Biochemist: A glutamate sits beside a nonpolar patch on this target, a helix-turn-helix domain protein from Rhodomicrobium.

The target reads: MPDKSLSSETSPAEPPKRKRALPVLAKKRAPDSQPEREIFARNLRKSRIDAGLSQRELAAVTGIAQAHISELENAMHNVCIDTMVKLAQAMRKPLFQMFQP

The starting nanobody, numbered sequentially, reads: EVQLQASGGGFVQPGGSLRLSCAASGSSLSTYNVGWFRQAPGKEREFVSAIIGRGTTISYYADSVKGRFTISRDNSKNTVYLQMNSLRAEDTATYYCAPLGADFGRGSDDYWGQGTQVTVSS

Modelled complex:
Amino acid sequence: MPDKSLSSETSPAEPPKRKRALPVLAKKRAPDSQPEREIFARNLRKSRIDAGLSQRELAAVTGIAQAHISELENAMHNVCIDTMVKLAQAMRKPLFQMFQP
Amino acid sequence: EVQLQASGGGFVQPGGSLRLSCAASGSSLSTYNVGWFRQAPGKEREFVSAIIGRGTTISYYADSVKGRFTISRDNSKNTVYLQMNSLRAEDTATYYCAPLGADFGRGSDDYWGQGTQVTVSS
């Protein structure tokens, strides 16, 4: 978002104008996400906290940079399958559980 | 605050075994995630193993030691152990224990304290 959303918080005037504005207002850093990215991000954060690990501690045991873990927990980037497997293994979970809503 | 002291290093032949100890004072180890790290001369310090959790214990291992090393915790002795089996020349290093995730400055042994030397002779 430019998140300032010049398309605004005013009462919606008309649905068609919002439709046109949405395609133009796609944010540079907030891509259209796949639902799977957001599900994985939420489960990663929850599983990490439940395991008693900070992002820095998870980085130490996986070798994945802490900044990358932060980006993944905010659904900001694609994640390759090898990274997903590594994180799921660190959480002692089968990968499919990382995708449960 | 917890104070951690690594000990138990020594000389061993390839294929041998050694058990390192990480004794804590000041606080109970059960409130900390503890990691083992090692550093060979001229190389960067690297992660070896960690033990996590207050209830269900989770253990982590670097790929290079998985299957050969076992980390464990004895809360009654406030000590974490690293059992090292099938030792190899490349395991030669100074071994340190520390709270997991601690960010230690480059080039300062004050943050890591005294390590314990493991030497695997060829």

How do they meet?

Structural biologist: That glutamate, E57, hydrogen-bonds to binder N33 in CDR1. Binder L100 in CDR3 rests against target E57, A60 and V61, while CDR2 reaches target L53 and R92. All structures and binding effects here are predictions, not laboratory measurements.

Biochemist: Is binding diminished in the first trial, binder N33→H + S59→W + G101→R?

Structural biologist: Yes, greatly, by prediction. N33 bonds to target E57 and the G52 backbone, and binder S59 uses its backbone to hold target R92. The variant has no reliable placement, perhaps because all three replacements are bulkier.

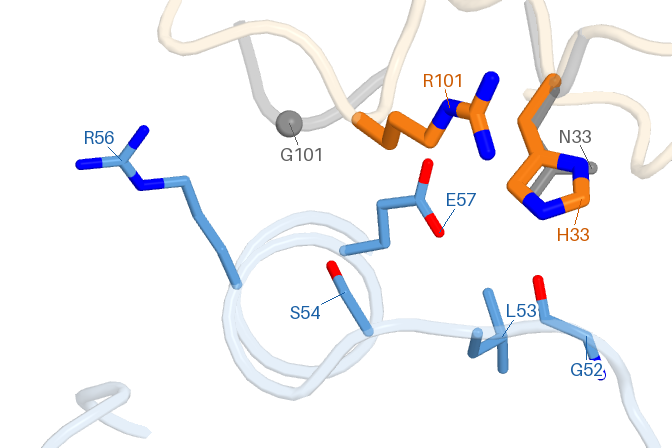
N33→H and G101→R overlaid on the earlier pose near target G52, R56 and E57, with old side chains gray, new ones orange and target residues blue. The close-ups each come from a single predicted structure, whose polar contacts are dashed; the text counts only contacts that most of the models share.

Biochemist: Is N33→H + L100→H worse than the baseline, our best design so far?

Structural biologist: Yes, it is predicted to be far worse, with no dependable pose. Histidine may reproduce neither asparagine's bonding geometry nor leucine's nonpolar fit.

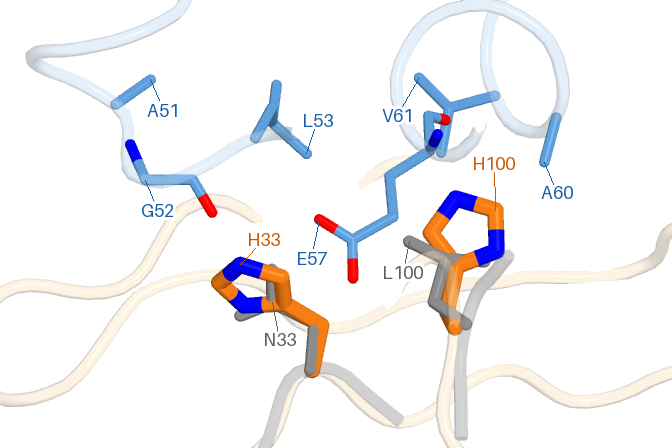
N33→H and L100→H overlaid on the earlier pose near target G52, E57 and V61.

Biochemist: Does N33→T + I58→F + L100→M hold the target more firmly?

Structural biologist: No, much less firmly, the model suggests. Binder I58 lies against target R92 in the baseline, but the variant's position is uncertain. Threonine may be too short to replace N33's bonds.

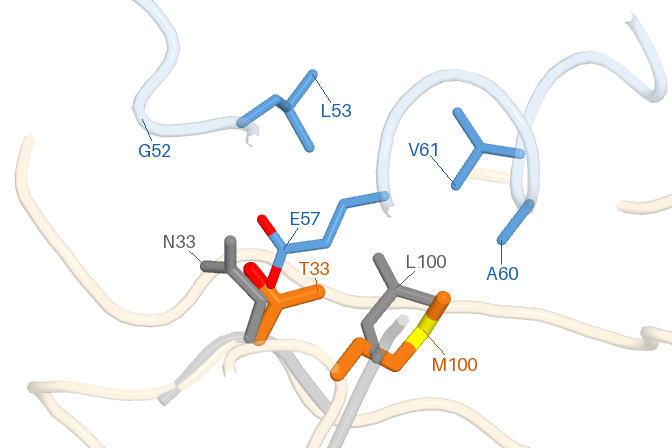
N33→T and L100→M overlaid on the earlier pose near target G52, E57 and V61.

Biochemist: Would A50→T + S59→G + L100→F be stronger or weaker?

Structural biologist: Much weaker, as computed, with no clear pose. Binder A50 only grazes target V61, which L100 also touches, so enlarging both could crowd it. Glycine might also loosen CDR2.

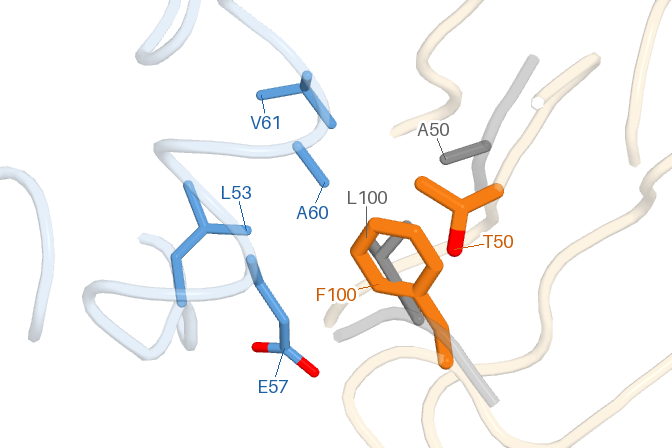
A50→T and L100→F near target E57, A60 and V61.

Biochemist: Does L100→F + D103→S diminish binding?

Structural biologist: Yes, predicted binding falls and the pose is unresolved. Binder D103 has no lasting target contact, making the leucine's replacement the likelier cause.

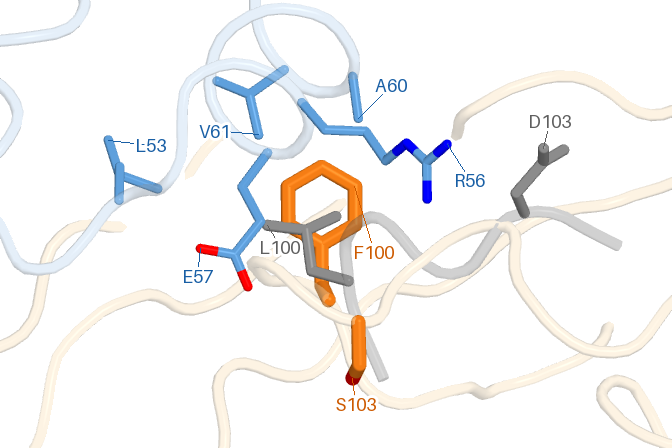
L100→F and D103→S overlaid on the earlier pose near target R56, E57 and V61.

Biochemist: Is I52→F + L100→Q + D103→E worse than the baseline?

Structural biologist: Yes, far worse in the prediction, and not reliably placed. Binder I52 packs against target L53, where a ring may fit poorly, and glutamine brings a polar amide to L100's largely nonpolar patch.

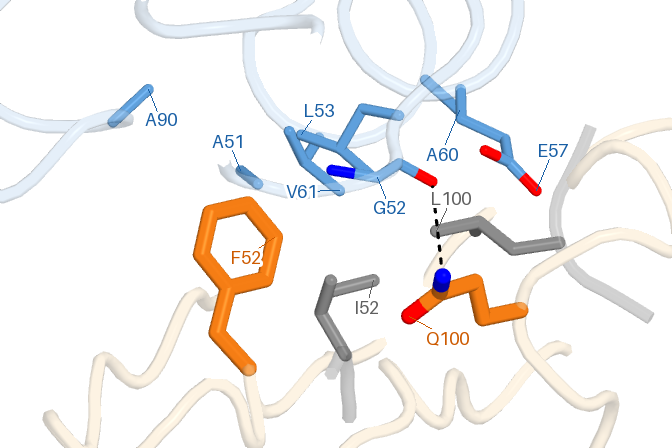
I52→F and L100→Q near target L53, E57 and V61.

Biochemist: Does N33→F + L100→A + D103→L grip more firmly?

Structural biologist: No, the expected grip is much looser, and no trustworthy pose emerges. Phenylalanine cannot make N33's hydrogen bonds, and alanine offers little of leucine's packing surface.

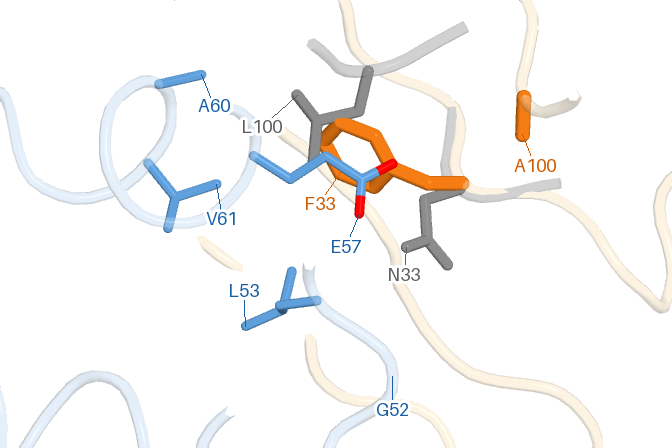
N33→F and L100→A overlaid on the earlier pose near target G52, E57 and V61.

Biochemist: Is L100→A + G101→A stronger or weaker?

Structural biologist: Much weaker, by prediction, without a settled pose. Binder G101 only brushes target R56 and E57, but its flexibility may matter alongside the leucine's bulk.

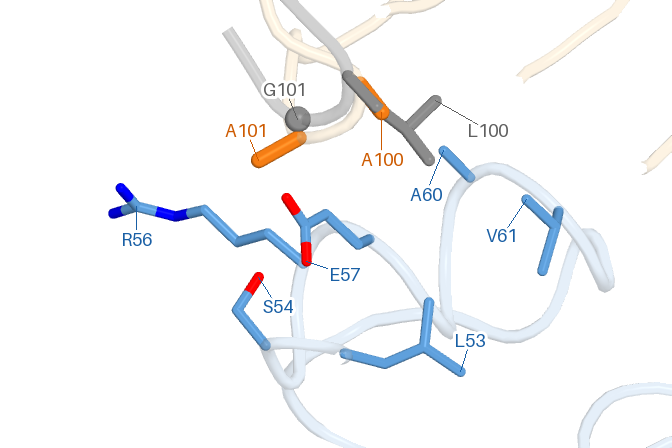
L100→A and G101→A near target R56, E57, A60 and V61.

Biochemist: Is binding diminished with T56→A + T57→S + I58→Y in CDR2?

Structural biologist: No, predicted binding is enhanced, and this becomes the baseline. Binder Y58 keeps isoleucine's contact with target R92 and also reaches A51. Binder positions 56 and 57 make no steady contact before or after, so the broader ring is a plausible, though unisolated, cause.

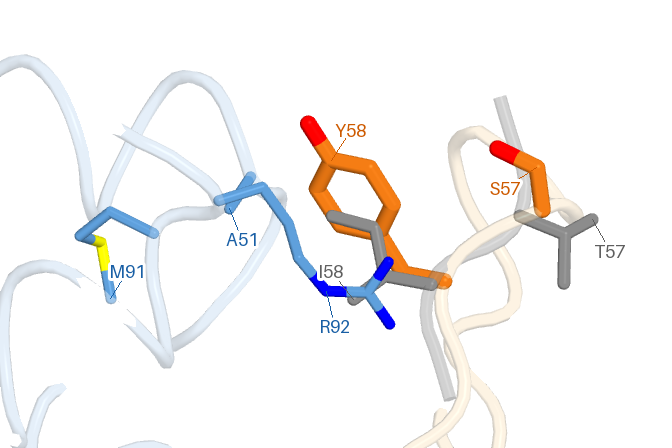
I58→Y and T57→S near target A51, M91 and R92.

Biochemist: Is Y58→I + L100→F + R106→M worse than that baseline?

Structural biologist: Yes, far worse as modelled, with an uncertain pose. It gives up the tyrosine and disturbs L100's patch, while binder R106 has no regular contact to lose.

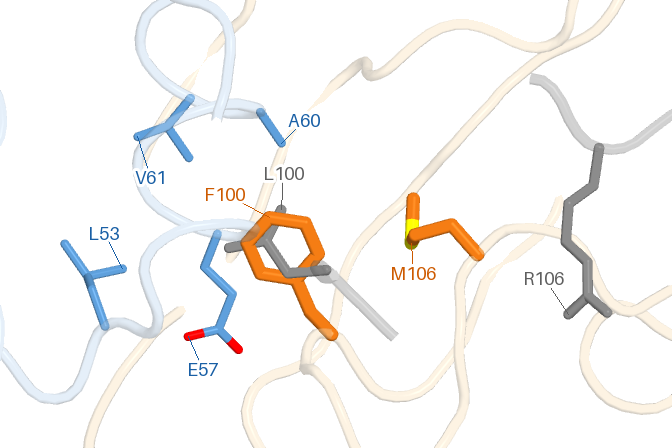
L100→F and R106→M, with target E57, A60 and V61.

Biochemist: Does S28→T + I52→L + D103→R bind more firmly?

Structural biologist: Yes, it is predicted to, and all three mutations carry forward. Binder position 28 stays off the interface, and L52 retains the packing on target L53. Binder R103 now lies against target R56, despite their like charges.

Elsewhere, binder R54 gains a salt bridge to target E57, and binder A56 packs on target A51 with a hydrogen bond between their backbones. The loops may be seating better, though no single mutation can be credited.

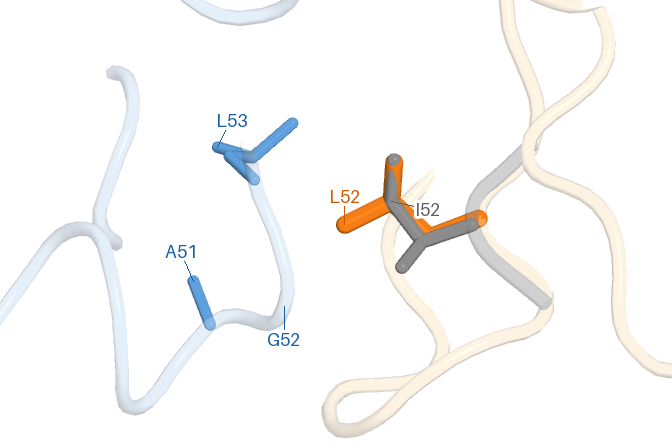
I52→L near target A51, G52 and L53.

Biochemist: Would G55→H + L100→N + G101→Y be stronger or weaker?

Structural biologist: Much weaker, the model says, with no convincing placement. In this baseline, binder G55 skims target D50 and A51, and binder G101's backbone bonds to target R56. Rings may not fit there, and asparagine is a polar substitute for leucine.

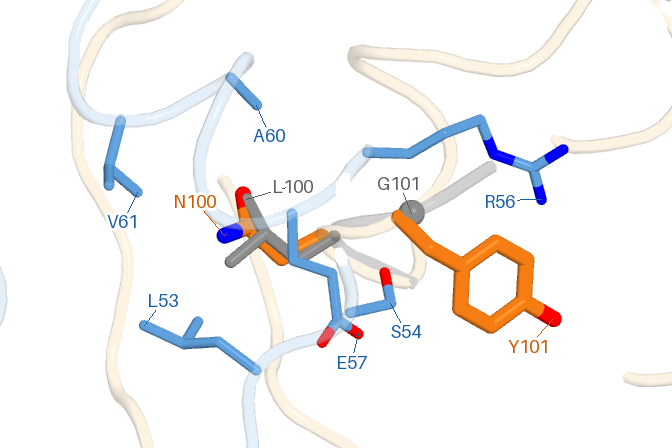
L100→N and G101→Y overlaid on the earlier pose near target R56, E57 and V61.

Biochemist: Does A56→P + Y58→D diminish binding?

Structural biologist: Yes, sharply, by prediction, leaving the pose undetermined. Proline lacks a backbone NH and could disrupt the bond to target A51. Aspartate removes the ring that here rests on target M91 and R92.

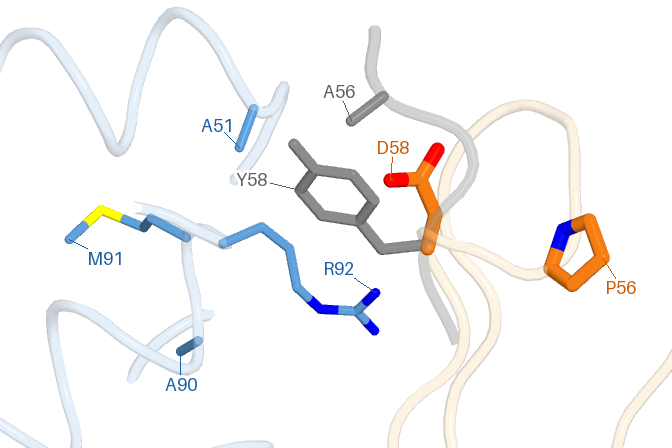
A56→P and Y58→D overlaid on the earlier pose near target A51, M91 and R92.

Biochemist: Is R54→M + G101→L + R103→K worse than the baseline?

Structural biologist: Yes, far worse as computed, with no secure pose. Methionine cannot replace arginine's salt bridge to target E57, and binder R54 also bonds to the target's G52 backbone. The other mutations may disturb contacts with target R56.

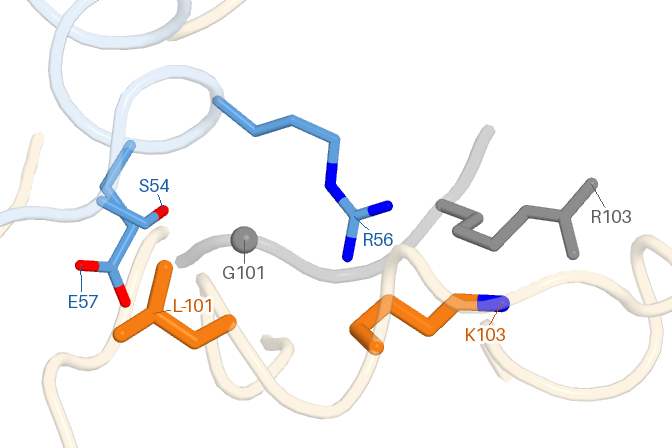
G101→L and R103→K overlaid on the earlier pose near target R56 and E57.

Biochemist: Does N33→S + L100→F hold on more firmly?

Structural biologist: No, much less firmly in the prediction. F100 touches the same target residues as leucine, but S33 loses the bonds to target G52 and E57. The nanobody shifts, and its A56 leaves target A51. Keeping that packing is apparently not enough.

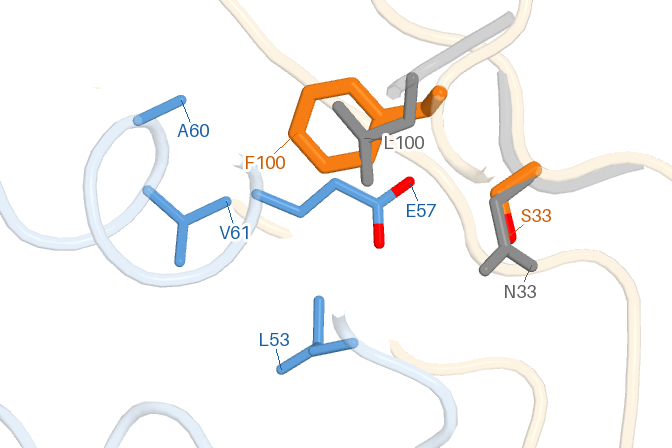
N33→S and L100→F near target E57, A60 and V61, with the old binder overlaid on the new pose.

Biochemist: Is S59→Q + S108→D stronger or weaker?

Structural biologist: Stronger, by prediction, so both are kept. Binder Q59 makes serine's backbone bond to target R92, and binder position 108 has no steady contact either way. The contacts don't explain the gain.

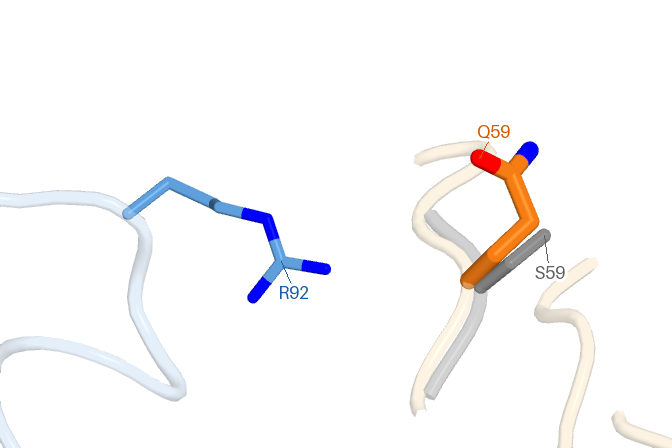
S59→Q beside target R92.

Biochemist: Which design is best overall?

Structural biologist: That one, carrying S28→T + I52→L + T56→A + T57→S + I58→Y + S59→Q + D103→R + S108→D. It is predicted to bind far better than the start, with a confidently modelled interface.

Its sequence is: EVQLQASGGGFVQPGGSLRLSCAASGSTLSTYNVGWFRQAPGKEREFVSAILGRGASYQYYADSVKGRFTISRDNSKNTVYLQMNSLRAEDTATYYCAPLGARFGRGDDDYWGQGTQVTVSS

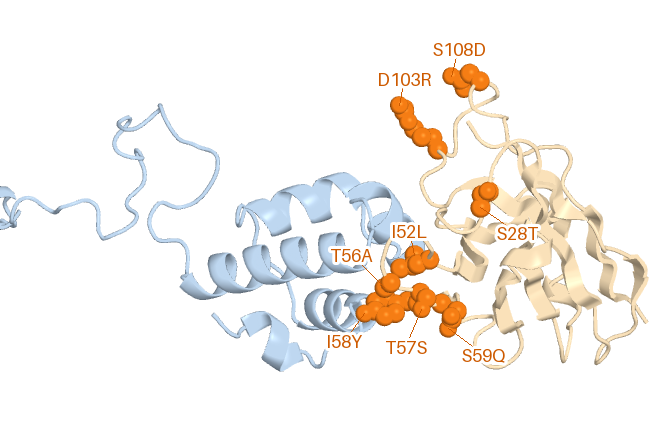
The final complex, target pale blue and binder pale orange, with side chains that differ from the start as orange spheres.

Biochemist: What does this target want from a binder?

Structural biologist: The predictions favor polar partners for target E57 and the G52 backbone, supplied by binder N33 and R54. They favor leucines at binder 100, against target A60 and V61, and binder 52, against target L53. Framework aromatics F47 and Y60 also cover target V61, with Y60 bonding to the target's A90 backbone.

In CDR2, the preferred design has a tyrosine at 58 spanning target A51 and R92, and backbone bonds from binder 56 and 59 to those residues. In CDR3, arginine at 103 is tolerated beside target R56.

The predictions discourage replacing binder N33, R54, L100 or G101, or putting proline at binder 56 and aspartate at 58. Every such variant fares worse, although each carries several mutations, so individual blame remains an inference.